User: The target is UPF0235 protein AMJ71_03795 from Bacteria division TA06.

Target sequence: MRVRVRLQPRASRDEIVGWSDDGSLRVRVTSAPERGKANLQLLRLLAATLGMSRGRLRIVAGERSREKVIDIDGDEGEVLAALSGAQRGGSR

Starting nanobody, numbered sequentially: QVQLQESGGGTVQPGGSLKLSCSAAPEIISRIQAMGWFRQAPGQEREFVAGIFKGVSVTYYADSVKGRFTISRDNAMNAVYLQMNSVKAEDTAVYYCAAGPLGFISTDPERYNYWGQGTQVTVSS

Modelled complex:
């Protein structure tokens, strides 16, 4: 599946915030705004959240942008359930 | 009540080409984050064909159409197109345009809020 992500670097903690009004998944990472480091930490956080290897995740658009698209090689229902369980507040 | 409207269906020979169009009503454009095409052959369930994000040129295709079909859209997100090339008999179906508020391209038709009425594509000799 392919998921639109909005990445916020220099955050106080790593966090899957939730789905924003524009439909993107908001994710916060502690890394400095050096794009290679923030991207790596984004993929690590998502892989840990989904319980899958980082090799099943790939940035397919927006590598140098805060707005990215991530390809996730996984079952859609399981991925969405894991993201919903991990988001801040745990409710919509 | 018509929020998505398909056009361009018809009869095409095997190996031929056909282009489908889908127009979104202005009232729903701000609520759409992804659009796509599904199809349904007689006696079968509605299946995913292709999808595209609003605002970014990222697409996703069912394996059965990859390399033969191309989804595209205009820059204003008012219309989505499906270019069908090298068509086969198994492509015969009613093709439905779908749209939703999701930040991902879903293969599950229940994830989409808006649907067209469908346009028939028939591949025959």
């Amino acid at each position: 599946m392919r998921v639109r992500v909005r990445l916020q670097p220099r955050a106080s903690r790593d966090e899957i915030v939730g789905w924003s009004d524009d439909g993107s998944l908001r994710v916060r990472v502690t890394s400095a705004p050096e794009r290679g480091k923030a991207n790596l930490q984004l993929l690590r956080l998502l892989a840990a959240t989904l319980g899958m290897s980082r090799g099943r995740l790939r940035i397919v658009a927006g590598e140098r942008s805060r707005e990215k698209v991530i390809d996730i090689d996984g079952d859609e229902g399981e991925v969405l359930a894991a993201l919903s369980g991990a988001q801040r507040g745990g409710s919509r | 009540q018509v929020q998505l409207q398909e056009s361009g269906g018809g009869t095409v020979q095997p190996g031929g080409s056909l282009k489908l169009s889908c127009s979104a009503a202005p009232e729903i454009i701000s609520r759409i984050q992804a659009m796509g095409w599904f199809r349904q052959a007689p006696g079968q369930e509605r299946e995913f064909v292709a999808g595209i994000f609003k605002g970014v040129s990222v697409t996703y295709y069912a394996d059965s159409v990859k390399g033969r079909f191309t989804i595209s859209r205009d820059n204003a997100m008012n219309a989505v197109y499906l270019q069908m090339n090298s068509v086969k008999a198994e492509d015969t179906a009613v093709y439905y345009c779908a749209a939703g508020p999701l930040g991902f391209i879903s293969t599950d038709p229940e994830r989409y809020n808006y649907w067209g009425q469908g346009t028939q594509v028939t591949v025959s000799s």

All structures and outcomes here are computed rather than measured, with each substitution's effect inferred from the predicted interface.

What does R111H do in the nanobody's CDR3?

Expert: The modelled interaction gets much stronger. R111 only grazes the target's helical residues E76 and L80, whereas histidine rests against both, perhaps because its compact ring fits better. The binder's L102 also gains contact with target W19, and its T107 and D108 with E76. This variant becomes the template, the best design so far and the base for further substitutions.

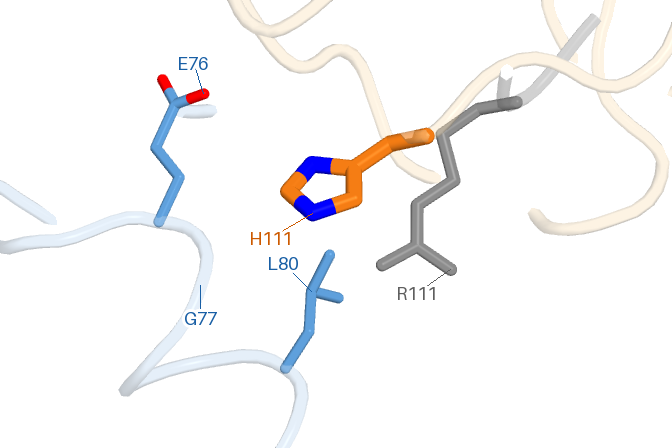
R111H beside target E76, G77 and L80, with the old side chain gray, the new one orange and target residues blue. In every panel, a dashed line is a polar contact in that particular model; only those that persist from model to model count as bonds in the text.

User: What about V58N in CDR2?

Expert: It ranks about the same, so the template stays. Asparagine keeps valine's contact with target V69 and adds a hydrogen bond to target R2. Elsewhere, binder V56 meets target R4, while binder T107 loses some contact with E76. The extra hydrogen bond brings no apparent net gain.

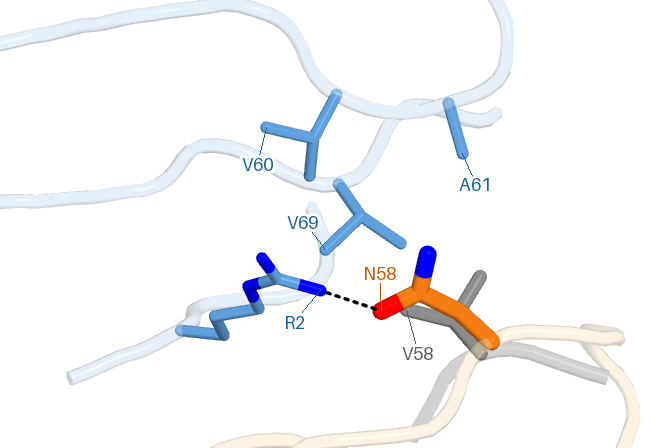
V58N with target R2, V60, A61 and V69.

User: And G103A in CDR3?

Expert: This is a far poorer predicted binder, and it is dropped. Alanine preserves glycine's backbone hydrogen bonds to target R4 and G23 and adds contact with R4, but the neighboring binder F104 loses target W19. Even a methyl group may crowd this close backbone pairing.

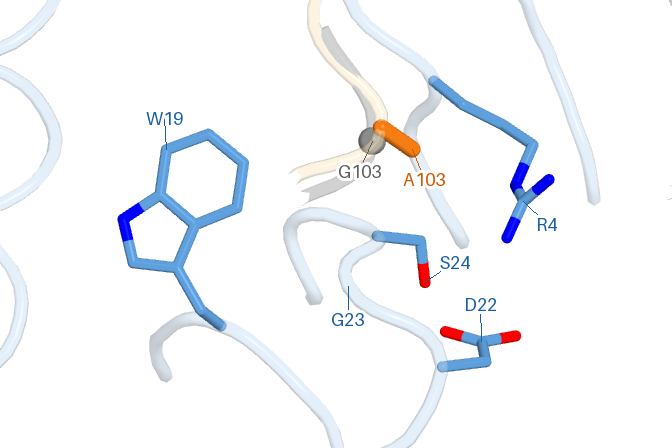
G103A with target R4, W19, D22 and G23.

User: How does I105M, in the same loop, fare?

Expert: It is predicted to bind much worse and is not kept. The backbone pairing with target R2 survives, and methionine adds contact with that residue, so the contacts do not explain the drop. Isoleucine's branched side chain may help hold the loop in shape.

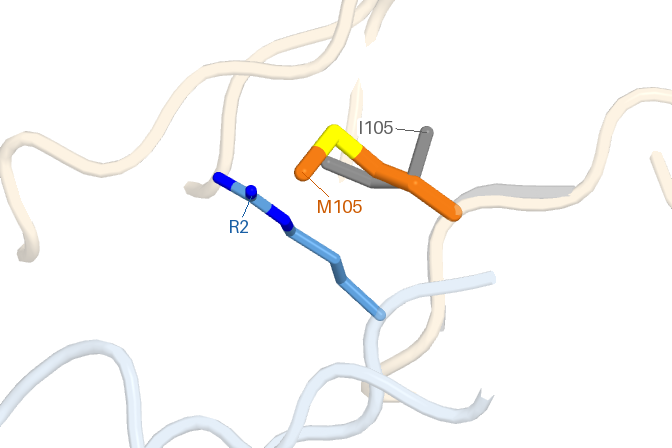
I105M beside target R2.

User: What happens with Y60L in CDR2?

Expert: The modelled interaction is essentially unchanged, and tyrosine stays. Leucine lies against target R2 as tyrosine does, suggesting that another sizeable hydrophobic side chain can serve in this template.

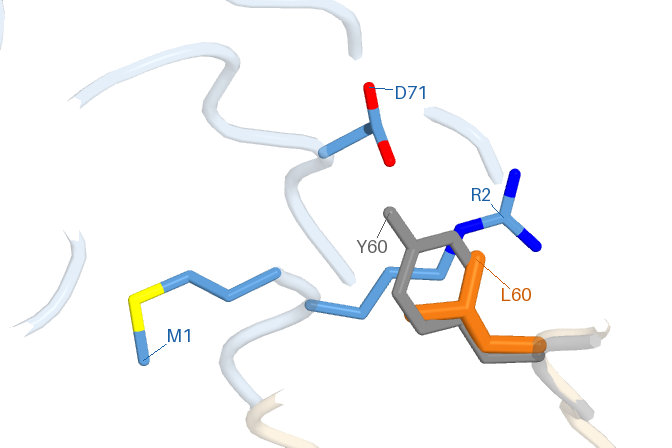
Y60L with target M1, R2 and D71.

User: What does G103E do?

Expert: It ranks far lower and is discarded. Glycine's backbone bonds to target R4 and G23, but with glutamate the nanobody cannot be placed reliably, so no new contacts can be described. Together with the alanine result, this suggests little room for a side chain.

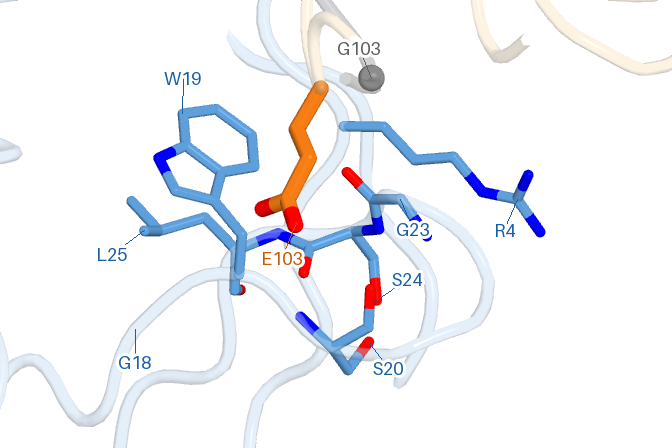
G103E overlaid on the template's pose, with target R4, W19, G23 and S24.

User: And T107R in CDR3?

Expert: It is predicted to stabilize the complex. Threonine touches target E76 and hydrogen-bonds to it through both backbone and side chain. Arginine keeps the contact and the backbone bond, and replaces the side-chain bond with a salt bridge, a plausible source of the gain. Binder Y60 also gains a hydrogen bond to the backbone of target M1. The template is now R111H/T107R.

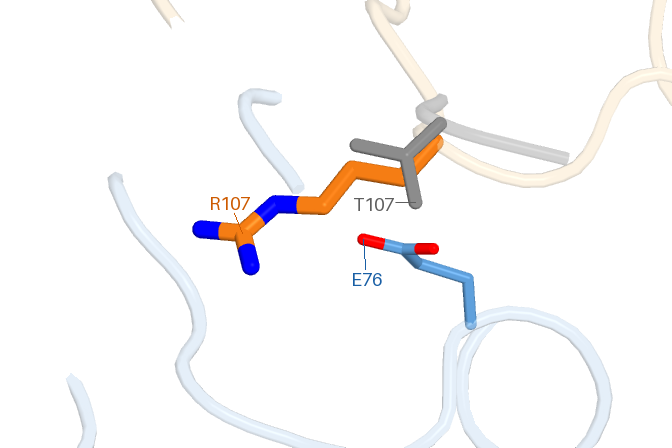
T107R beside target E76.

User: What about Y60E?

Expert: The modelled interaction gets much weaker, so the template stands. Tyrosine lies against target M1 and R2 and bonds to the M1 backbone, while glutamate hardly reaches either. Binder R107 also loses its salt bridge and packing with E76, and binder Q33 loses target G23. A negative charge near R2 seems no substitute for the ring's broad surface.

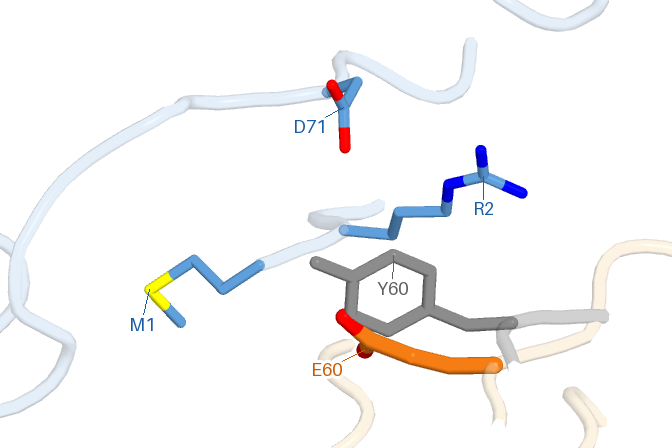
Y60E with target M1, R2 and D71.

User: How does L102Y in CDR3 compare?

Expert: It is predicted to bind about equally well and is not adopted. Tyrosine takes over leucine's contact with target W19. The hydrogen bond from binder Y60 to M1 disappears at no clear cost.

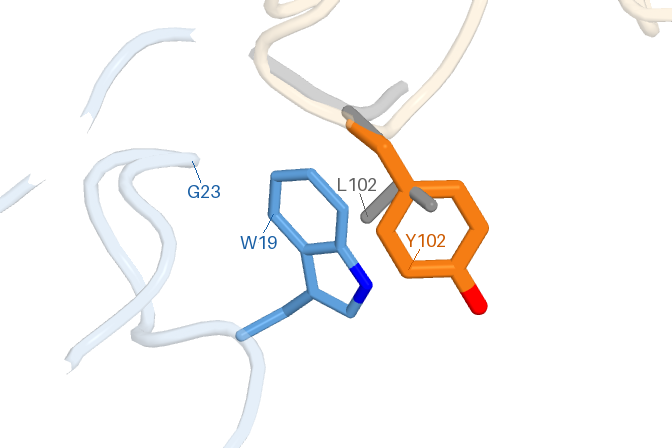
L102Y with target W19 and G23.

User: What does I105M do on the current template?

Expert: It again ranks far lower, so isoleucine stays. Where isoleucine pairs its backbone with target R2, the methionine variant now has no dependable predicted placement. The preference for isoleucine holds in both backgrounds.

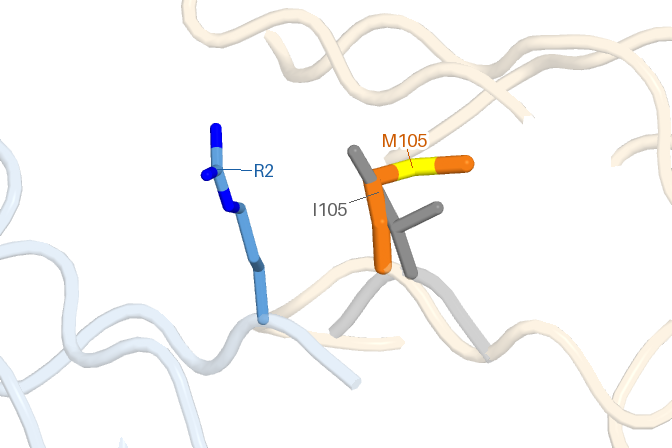
I105M overlaid on the template's pose, beside target R2.

User: And L102F?

Expert: The ranking hardly moves, and leucine remains. Phenylalanine also rests against target W19, and the bond from binder Y60 to M1 is again lost. An aromatic ring appears tolerated here without offering an advantage.

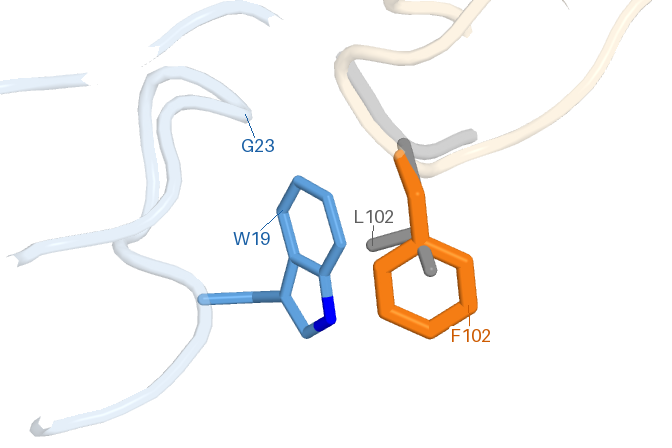
L102F with target W19 and G23.

User: What happens with H111R, which restores the starting residue?

Expert: It is predicted to destabilize the complex greatly, so histidine is retained. Histidine touches both E76 and L80 on the target, but arginine keeps only L80. Binder R107 loses its salt bridge and packing with E76, and binder Y60 its bond to M1. Histidine may therefore also help its neighbors settle against the target.

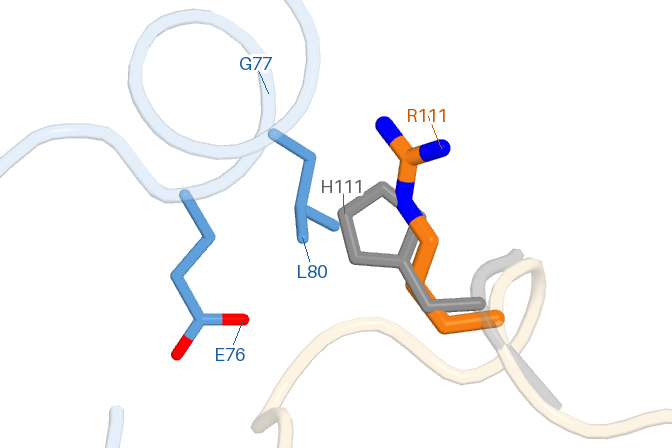
H111R with target E76, G77 and L80.

User: What about D108R in CDR3?

Expert: This is a better predicted binder. Aspartate makes only marginal contact with target E76, whereas arginine lies along E76 and G77 and forms a salt bridge with target D75. Swapping a negative charge for a positive one probably suits this acidic patch. The template becomes R111H/T107R/D108R.

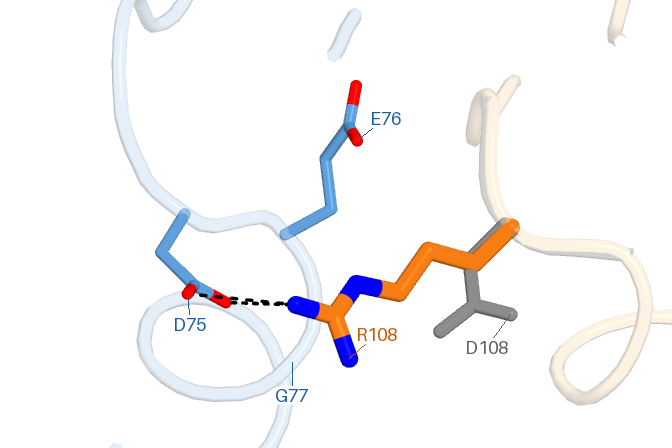
D108R with target D75, E76 and G77.

User: And S106N, in the same stretch?

Expert: It is predicted to bind far worse and is left out. Serine only brushes target M1 and E76. Asparagine presses against both, and binder Y60 gains a hydrogen bond to E76, but binder H111 loses E76 and binder Q33 loses G23. The larger side chain may displace more useful contacts.

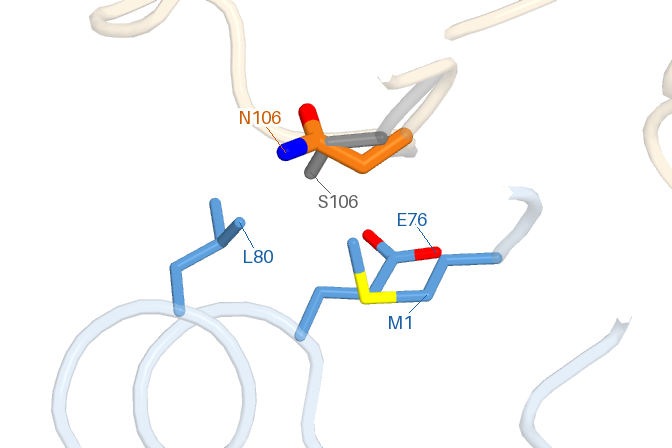
S106N with target M1, E76 and L80.

User: How does Y60A fare?

Expert: The modelled interaction gets weaker, so tyrosine is kept. Alanine gives up the contact and hydrogen bond with target M1 and scarcely reaches R2. Lost surface is the likelier cause, since the hydrogen bond disappears harmlessly in L102Y and L102F.

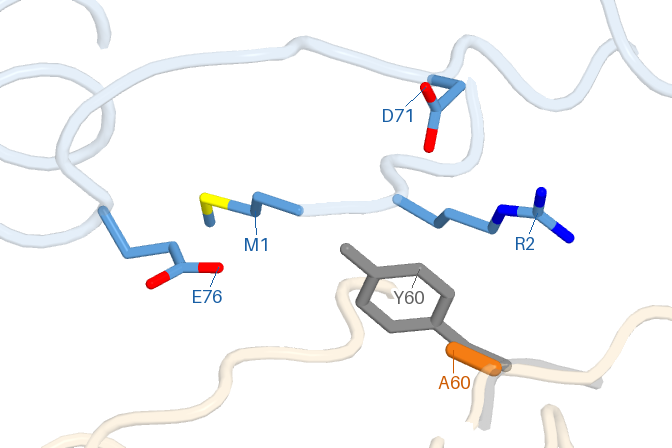
Y60A with target M1, R2, D71 and E76.

User: What does F53K do in CDR2?

Expert: It ranks far lower and is rejected. Phenylalanine covers target R2, V3, R4 and V69 on the strands, whereas the lysine variant yields no trustworthy arrangement of the complex. Lysine probably costs hydrophobic contact while bringing positive charge close to the target's arginines.

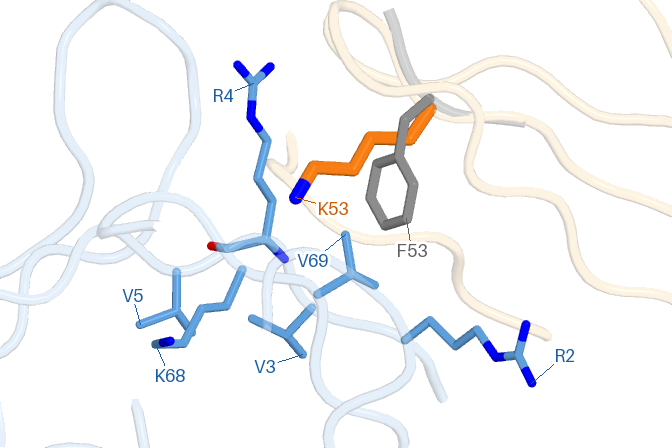
F53K overlaid on the template's pose, with target R2, V3, R4 and V69.

User: What about L102I?

Expert: The result is a much poorer predicted binder, so leucine stays. Isoleucine keeps target W19 and adds L80, but binder F104 trades W19 for E76 and V79, and binder R107 loses its backbone bond to E76. Binder Q33 gains a bond to the backbone of target D21. Since tyrosine and phenylalanine are tolerated, branching next to the backbone is a likelier problem than size.

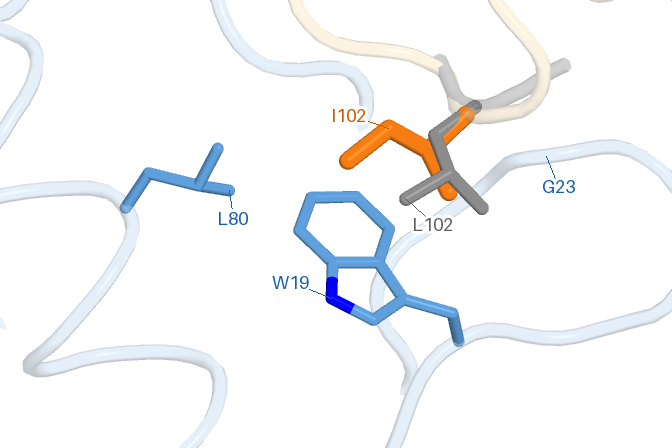
L102I with target W19, G23 and L80.

User: And Y60T?

Expert: The modelled interaction gets much weaker, and the template is unchanged. Threonine loses tyrosine's hold on target M1 and only skims R2. That fits a need for hydrophobic bulk, though the contacts do not explain why it fares worse than alanine.

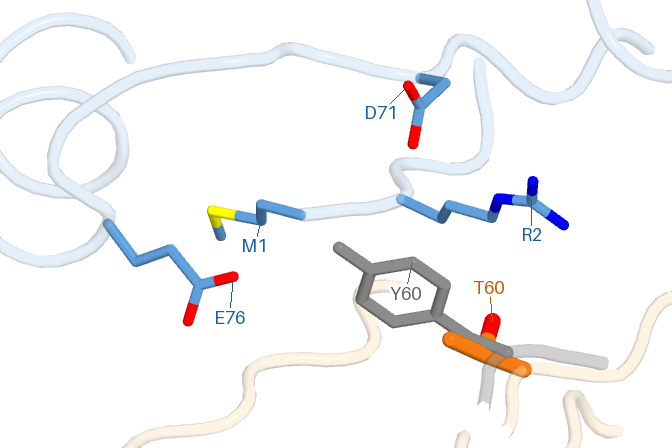
Y60T with target M1, R2, D71 and E76.

User: Which design is best overall?

Expert: R111H/T107R/D108R is predicted to bind far better than the starting nanobody, with a confidently modelled interface.

Its sequence: QVQLQESGGGTVQPGGSLKLSCSAAPEIISRIQAMGWFRQAPGQEREFVAGIFKGVSVTYYADSVKGRFTISRDNAMNAVYLQMNSVKAEDTAVYYCAAGPLGFISRRPEHYNYWGQGTQVTVSS

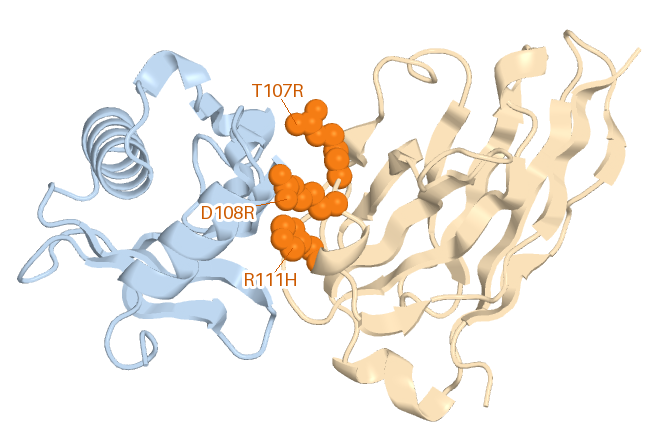
The final complex, with the target pale blue, the binder pale orange and the side chains that differ from the start as orange spheres.

User: What does this target want from a binder?

Expert: The predictions favor close backbone pairing, with binder G103 meeting target R4 and G23, and binder I105 meeting target R2. They prefer glycine at 103 and isoleucine over methionine at 105. Between them, F104 contacts target M1, V3, W19 and L80, though it is never substituted.

Around that pairing, they favor hydrophobic surface: phenylalanine at binder position 53 against the strands, tyrosine at 60 against M1 and R2 (leucine matches it in an earlier template), and leucine or an aromatic residue at 102 against W19. At the target's acidic D75 and E76, they favor arginines at binder positions 107 and 108, with histidine at 111 against E76 and L80.

They disfavor lysine at 53, small or acidic residues at 60, isoleucine at 102, asparagine in place of serine at 106, and arginine at 111, so positive charge helps only where it is well placed. Added contacts are not enough either, as several variants gain them and still rank far lower.